The target was a Nif11 domain-containing protein from Planctomycetaceae.

Target sequence: MSNGEAAAQEEMVQALYAFGAEKMRDGASSQQVQAALMEEGVDQETSEMIVSQLSEARDSQQKEAAQKNMMFGALWCIGGMERG

Starting antibody Fv, numbered sequentially along each chain: VH: EVQLQESGPSLVKPSQTLSLTCSVTGDSSYIGRESWIRKFPGNKLEYMGYIRFFGNTNYHPSLKSRISITRDTSKNQYYLQLNSVTTEDTATYYCARSISEYWGQGTSVTVSS VL: DIVLTQSPATLSVTPGDSVSLSCRASQSVNVLLHWYQQKSHESPRLLIKYADLRDSGIPSRFSGSGSGTDFTLSINSVETEDFGMYFCQQSSNGIATFGGGTKLEIK

Structure prediction before any mutation:
């Protein structure tokens, strides 16, 4: 694989992830994002992988926000109002 | 903003090759389908085929023996060749991008002796 | 080859009416079903993509539903600018096909 081919392939992969992320931000479901990727020529296995990775990234952002809220709650509990 | 414009002859004789160009301006970097679609008299649409970023193509089965879609990324152009045309190929030809989110104005092509 | 059958062929309505247009596929297309509007002497305009996702700038009176083989485009309170042809398109097996269209016309 030449350097030009490797650079073009990397650019396409980045564009595919950006495409999928944009669709998720527009409100598309995981099924719709997978369908969109497959319509653009991405095989099913790769499309599922990209959707899985994008969903994980979104969930990590949501998990981080939830962890911050739990941390605030835990601080209040540790301050003497703990429950089992 | 992405814009697509078809160009080529408006009249072609039977048995000759129809050649059209789609010029793309605006955002030049795109990974979706670059497609040719035609509308026959009577308002019937046919998706002729497409080309993707790495040059792979897919064509309507009824056209597969006589269609070719190619691309020149340095010019932001892609091309339709339809060999051995007949009067049944008389149509308005459109280039379109993505799941057809962007369409050209269309170019009317008549095949007549 | 996936055949898309649109019904009815023609809908005659008064502005303000709500209508539903049907598209039936000969085999499952999952959610890869898209709706276009085409007015006289214009290029087609994408309305709904992937069965139910409105394209940018499309008024909320347009909505889509369905998956698999049965799909519907709904227009709540038709406006005078909505008259024209409506096409469904599938893209599930590499080469798209279009339905025969539904003409929405003034009664």
């Amino acid at each position: 694989m030449s350097n030009g081919e490797a650079a073009a392939q990397e650019e396409m992969v980045q564009a595919l992830y950006a495409f999928g992320a944009e669709k998720m931000r527009d409100g598309a479901s995981s099924q719709q994002v997978q369908a969109a990727l497959m319509e653009e020529g991405v095989d099913q296995e790769t499309s599922e992988m990209i959707v899985s990775q994008l969903s994980e990234a979104r969930d990590s952002q949501q998990k981080e926000a939830a962890q911050k809220n739990m941390m605030f709650g835990a601080l209040w509990c540790i301050g003497g109002m703990e429950r089992g | 903003e992405v814009q697509l414009q078809e160009s080529g002859p408006s009249l072609v004789k039977p048995s000759q090759t129809l050649s059209l160009t789609c010029s793309v301006t605006g955002d030049s970097s795109y990974i979706g389908r670059e497609s040719w679609i035609r509308k026959f008299p009577g308002n019937k649409l046919e998706y002729m085929g497409y080309i993707r970023f790495f040059g792979n193509t897919n064509y309507h089965p009824s056209l597969k023996s006589r269609i070719s879609i190619t691309r020149d990324t340095s010019k932001n152009q892609y091309y339709l060749q339809l060999n051995s045309v007949t009067t049944e190929d008389t149509a308005t030809y459109y280039c379109a991008r993505s799941i057809s989110e962007y369409w050209g104005q269309g170019t009317s092509v008549t095949v007549s002796s | 080859d996936i055949v898309l059958t649109q019904s009815p062929a023609t809908l005659s309505v008064t502005p303000g009416d709500s209508v539903s247009l049907s598209c039936r596929a000969s085999q499952s297309v999952n959610v890869l079903l898209h709706w276009y509007q085409q007015k006289s002497h214009e290029s087609p305009r994408l309305l709904i993509k992937y069965a139910d996702l409105r394209d940018s700038g499309i008024p909320s009176r347009f909505s889509g539903s369905g998956s698999g083989t049965d799909f519907t485009l709904s227009i709540n309170s038709v406006e005078t600018e909505d008259f024209g042809m409506y096409f469904c398109q599938q893209s599930s097996n590499g080469i798209a096909t279009f339905g025969g269209g539904t003409k929405l016309e003034i009664k």

All structures and binding effects described here were predicted by computation, and none was measured.

The first mutant, heavy-chain E101S, ranked lower than the starting design. E101, in CDR-H3, had formed a salt bridge with target K23, and with serine in its place the antibody could not be positioned reliably on the target. Serine is short and uncharged, so the loss of that charge pair was the likely cause. The starting design was retained.

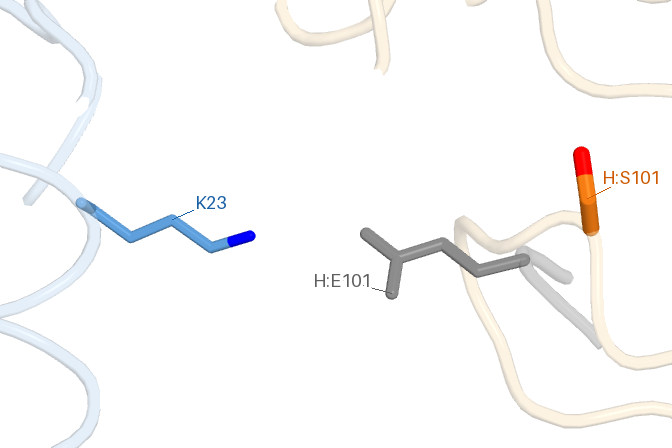
Heavy-chain E101S near target K23, with the variant laid onto the earlier pose, the old side chain in gray, the new one in orange and the target in blue. Each close-up shows one of several predicted models, with close polar atoms joined by dashes; the description keeps to bonds found in a majority of the models.

With heavy-chain Y30P+I31V+G32L, in CDR-H1, the modelled interface improved. G32 had only grazed target E40, whereas leucine packed against M12, A15, L16, F19 and E40, covering a largely hydrophobic helical surface. P30 reached target E11, where tyrosine had made no lasting contact, while V31 gave up the isoleucine's contacts with A15 and L16. Heavy-chain R33 also gained a salt bridge with target E40, and heavy-chain F53 met E11, although heavy-chain R52 lost a hydrogen bond to the E39 backbone. The leucine offered a plausible explanation, but its contribution was not isolated. All three mutations were carried forward.

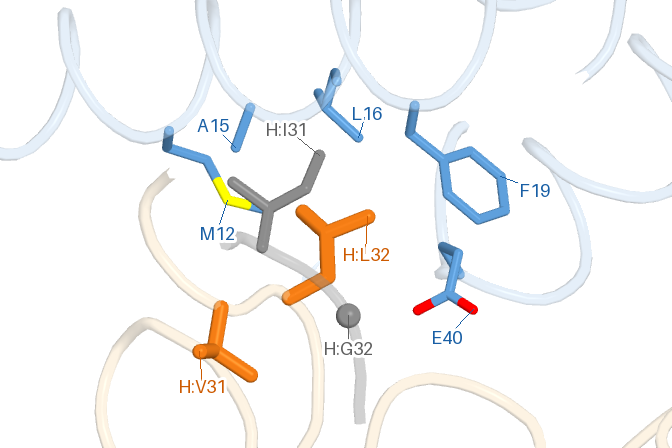
Heavy-chain G32L and I31V beside target M12, A15, L16, F19 and E40, with the old binder laid onto the new pose.

Heavy-chain P30S+S98T, combined with light-chain D52P, ranked far lower than the best design so far and yielded no dependable model of the complex. Previously, P30 had rested on target E11, S98 in CDR-H3 had brushed F19, and D52 in CDR-L2 had hydrogen-bonded to Q32. Proline cannot make that side-chain bond, and removing a proline from one loop while adding one to another may have reshaped both. The decline could not be assigned to any one mutation, and none was kept.

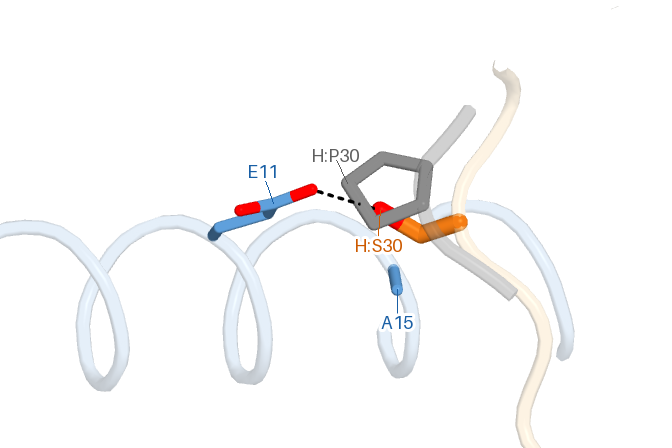
Heavy-chain P30S with target E11 and A15.

Light-chain V31I ranked higher. In CDR-L1, valine had lain at the edge of contact with target Q31, Q32 and A35, and isoleucine packed against all of them. Its extra carbon probably closed a small gap against this helix while preserving the branched shape of the side chain. Heavy-chain R33 meanwhile exchanged its hydrogen bond to the target E39 backbone for a salt bridge with the same residue. This mutant became the best design so far.

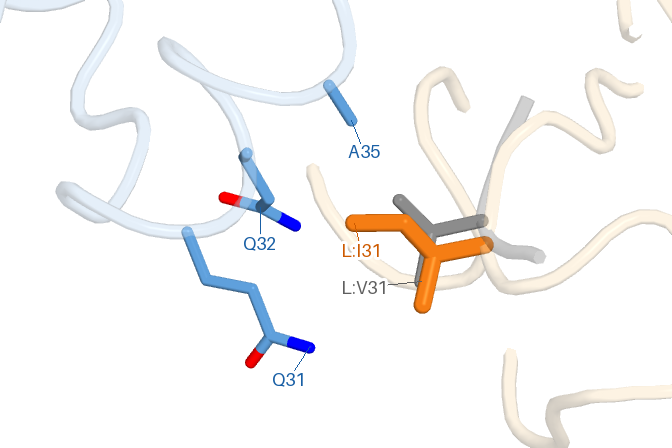
Light-chain V31I with target Q31, Q32 and A35.

Heavy-chain S29N left the ranking about the same. Neither serine nor asparagine at this CDR-H1 position made a persistent contact with the target. Heavy-chain L32 lost its contact with target A15, and heavy-chain R33 its salt bridge with E39, without evident cost. The mutation was not adopted at this stage.

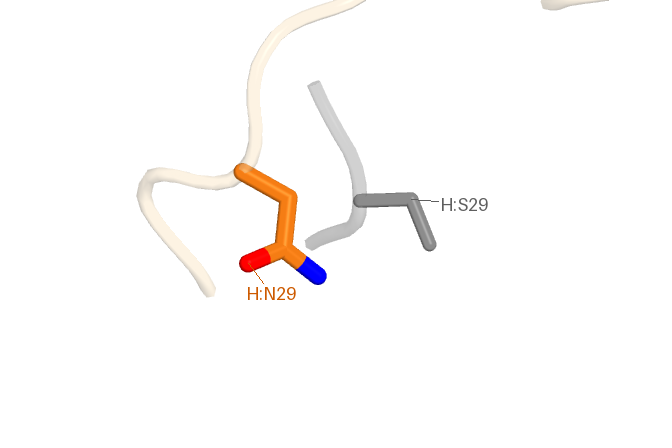
Heavy-chain S29N, with the old binder laid onto the new pose and no target residue close enough to be drawn.

Shortening a CDR-L1 side chain through light-chain L32V was expected to help. Leucine had packed on target A35, whereas valine only skimmed A35 and E39. Light-chain Y50, however, now packed on A35 and hydrogen-bonded to E39, while losing its contact with target K23. The smaller residue may therefore have made room for the tyrosine to settle against the helix. L32V was carried forward.

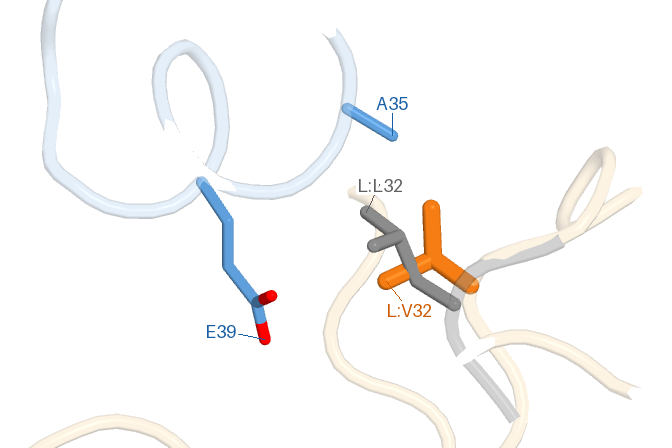
Light-chain L32V with target A35 and E39.

The modelled interface deteriorated with light-chain S91Y, in CDR-L3. Serine had both packed against target E39 and donated a hydrogen bond to it, and tyrosine preserved only the packing. Heavy-chain R33 regained a bond to the E39 backbone, but heavy-chain R52 lost its own, along with its packing on target E40. The ring was probably too bulky for the crowded surroundings of E39, and the mutant was set aside.

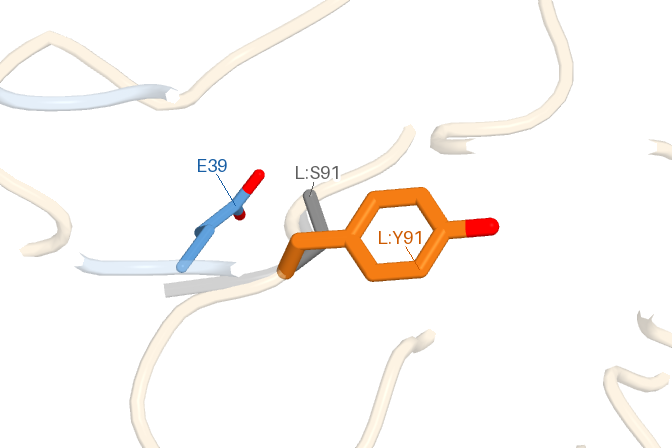
Light-chain S91Y beside target E39, with the old binder laid onto the new pose.

Heavy-chain R33Y+light-chain Y50T was expected to hurt considerably. Tyrosine at heavy-chain position 33 still packed on target E40 but could not replace the arginine's salt bridges with E39 and E40. Threonine at light-chain position 50, in CDR-L2, held on to target Q32 through packing and hydrogen bonds but no longer reached A35, A36 or E39. New contacts with E39 from heavy-chain I99 and light-chain H34 evidently did not compensate. Lost charge pairing and lost packing could each have contributed, and both mutations were discarded.

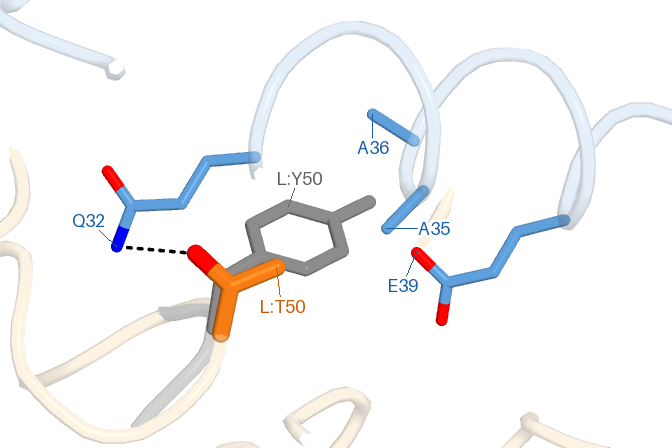
Light-chain Y50T with target Q32, A35, A36 and E39.

Heavy-chain P30W made no appreciable difference to the ranking. Tryptophan packed on target A15, as proline had, which suggested that this CDR-H1 position had room for a large ring but little use for it. Heavy-chain I99 and light-chain H34 again picked up contacts with target E39, with no net benefit. Proline was retained.

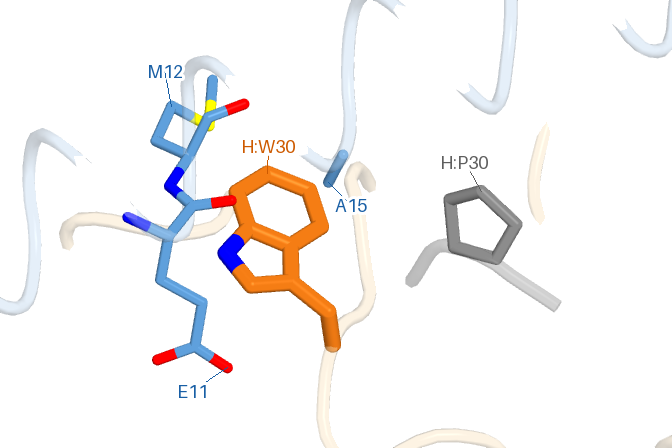
Heavy-chain P30W near target E11, M12 and A15, with the old binder laid onto the new pose.

The pair heavy-chain S29N+light-chain S91G ranked higher than the best design so far. N29 again stayed clear of the target. Glycine gave up the serine's hydrogen bond to target E39 and scarcely touched that residue, while light-chain H34 formed a hydrogen bond to it instead. Because S29N alone had been neutral in an earlier design, S91G was the likelier source of the gain. Together with the tyrosine result, this suggested that E39 was better served by space at position 91 than by a direct partner there. The H34 bond was not a sufficient explanation, having also appeared in mutants that did not improve. Both mutations were carried forward.

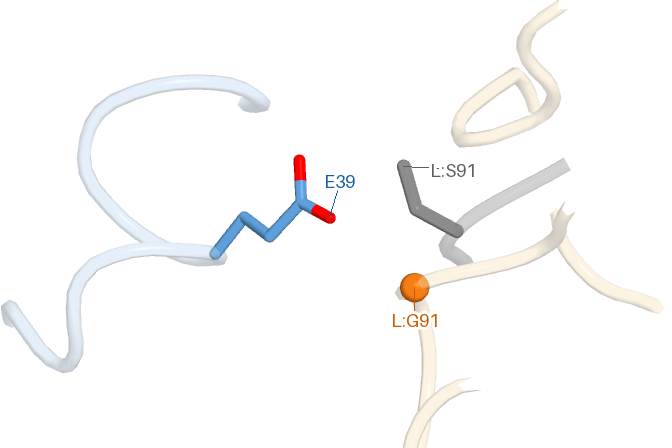
Light-chain S91G with target E39.

Heavy-chain S98G ranked lower and was not kept. Serine had made only glancing contact with target F19 and E40, and glycine remained marginally in touch with E40 alone. So small a change in contacts did not readily explain the outcome, although glycine may have made CDR-H3 more flexible.

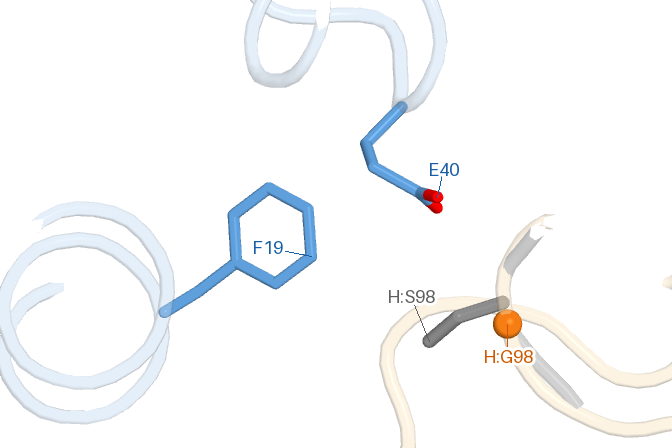
Heavy-chain S98G with target F19 and E40.

The ranking was essentially unchanged by light-chain G94N. This CDR-L3 position had no stable contact with the target as either glycine or asparagine. Elsewhere, heavy-chain E101 came close to the similarly charged target E22 without apparent penalty. Glycine stayed in place.

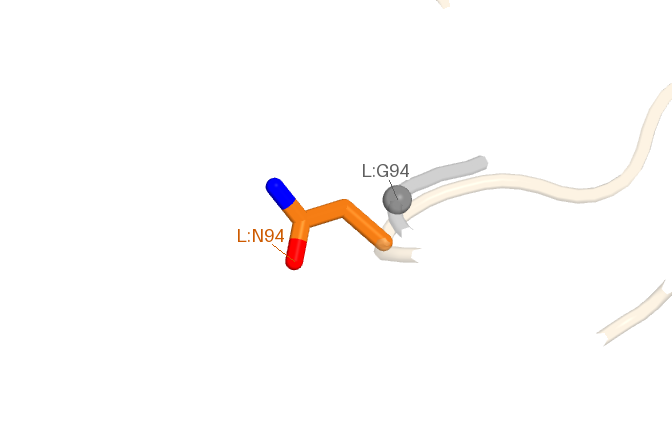
Light-chain G94N, with no target residue near enough to be shown.

Light-chain N30S was likewise predicted to be neutral. In the starting design this CDR-L1 asparagine had hydrogen-bonded to target Q31, but that bond was already absent from the best design so far, and serine formed no contact of its own. The mutation was not taken up.

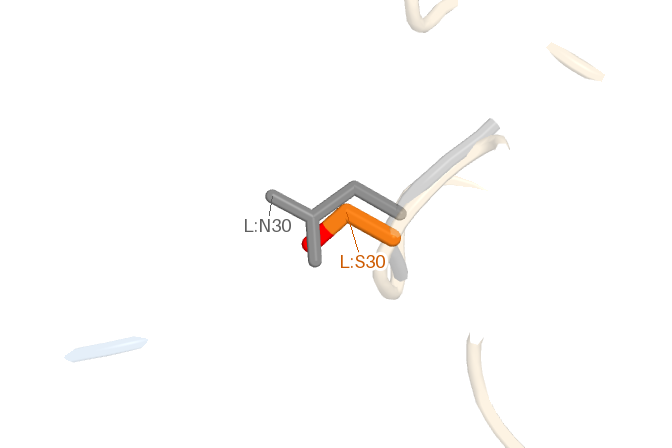
Light-chain N30S, with no target residue within drawing range.

With light-chain Y50L, the design ranked about level with the best so far. Leucine retained the backbone hydrogen bond to target Q32 and the packing on Q32, A35 and A36, but lost the tyrosine's hydrogen bond to E39. Heavy-chain L32 and I99 gained contacts with target A15 and F19, respectively, and heavy-chain E101 again approached E22. Covering the two alanines, which the earlier threonine had not done, thus appeared more important than supplying a hydroxyl group. Tyrosine was retained.

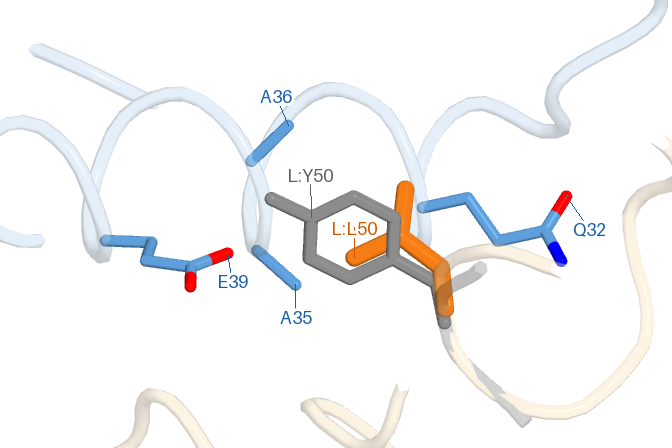
Light-chain Y50L with target Q32, A35, A36 and E39.

No real change in ranking followed from heavy-chain N56Q. The mutation lengthened an amide side chain in CDR-H2, but neither version engaged the target consistently, and asparagine was kept.

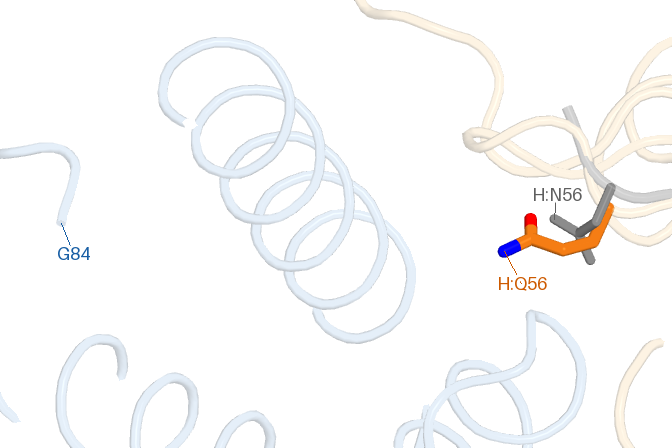
Heavy-chain N56Q with target G84.

The modelled interface deteriorated sharply with heavy-chain R52K+F54L and light-chain G91E. In CDR-H2, R52 had hydrogen-bonded to the backbone of target E39 and E40 and packed on E40. Lysine, which has the same charge but lacks the broad guanidinium group, made only faint contact with E40 and G41. L54 kept the phenylalanine's contacts with target A8 and M12 but lost Q9, and E91 pressed a negative charge against target E39. Heavy-chain P30 and L32 also lost their packing on E11 and M12, respectively. Each mutation had a plausible cost, but their effects could not be separated, and all were rejected.

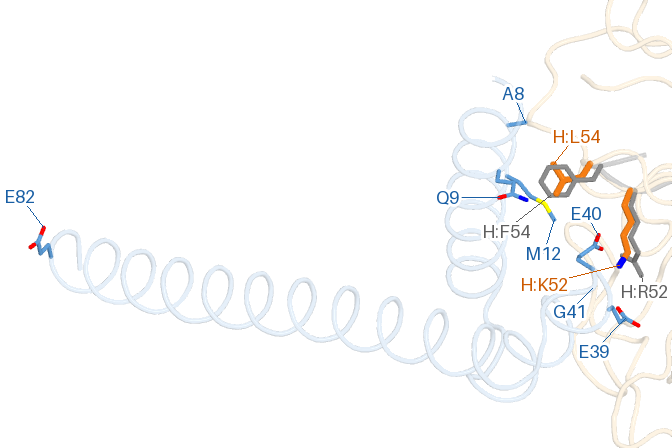
Heavy-chain F54L and R52K with target A8, Q9, M12, E39, E40, G41 and E82.

Heavy-chain F53W ranked about the same as the best design so far. Tryptophan packed on target E11 and M12 just as phenylalanine had, while the neighbouring heavy-chain F54 lost touch with A8. Either aromatic ring seemed adequate at this CDR-H2 position, and phenylalanine remained.

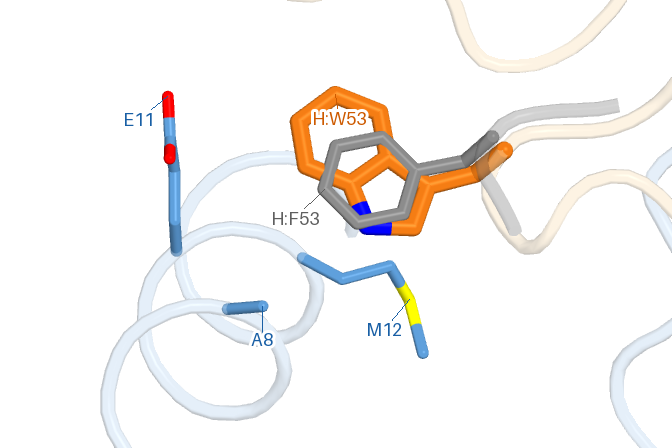
Heavy-chain F53W with target A8, E11 and M12.

The best design overall therefore carried heavy-chain S29N+Y30P+I31V+G32L and light-chain V31I+L32V+S91G. It ranked far higher than the starting design, and its interface was predicted with confidence.

Final sequences: VH: EVQLQESGPSLVKPSQTLSLTCSVTGDSNPVLRESWIRKFPGNKLEYMGYIRFFGNTNYHPSLKSRISITRDTSKNQYYLQLNSVTTEDTATYYCARSISEYWGQGTSVTVSS VL: DIVLTQSPATLSVTPGDSVSLSCRASQSVNIVLHWYQQKSHESPRLLIKYADLRDSGIPSRFSGSGSGTDFTLSINSVETEDFGMYFCQQGSNGIATFGGGTKLEIK

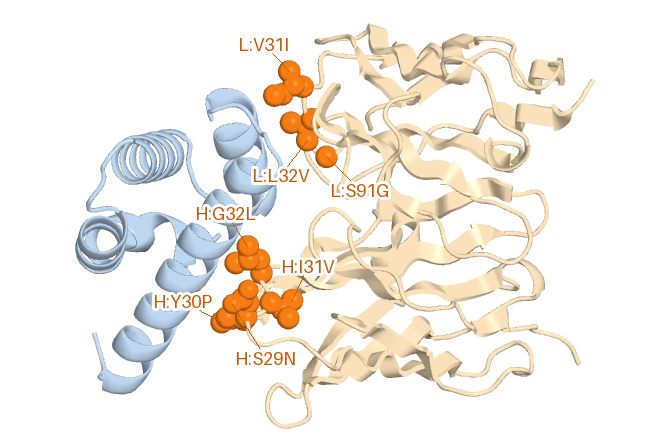
The final complex, with the target in pale blue, the binder in pale orange and the side chains that differ from the start as orange spheres.

Taken together, the predictions favoured hydrophobic cover for the target helix running from A8 to F19, supplied by leucine at heavy-chain position 32 and aromatic residues at 53 and 54. At target E39 and E40 they favoured the arginines at heavy-chain positions 33 and 52, one pairing with the carboxylates and the other with the backbone, although each was replaced only alongside other mutations. Target K23 was best matched by an acidic partner at heavy-chain position 101. Along the helix from target Q31 to E39, the preferred light-chain arrangement was isoleucine at 31, the smaller valine at 32, and tyrosine or leucine at 50, with D52 hydrogen-bonding to Q32 and H34 to E39. Light-chain position 91 fared best as glycine. The predictions argued against bulk there, and probably against negative charge, as well as against glycine at heavy-chain position 98 and the loss of the salt bridges to K23, E39 and E40. Little was expected from enlarging heavy-chain residues 30 and 53 or from polar exchanges at positions that did not reach the target.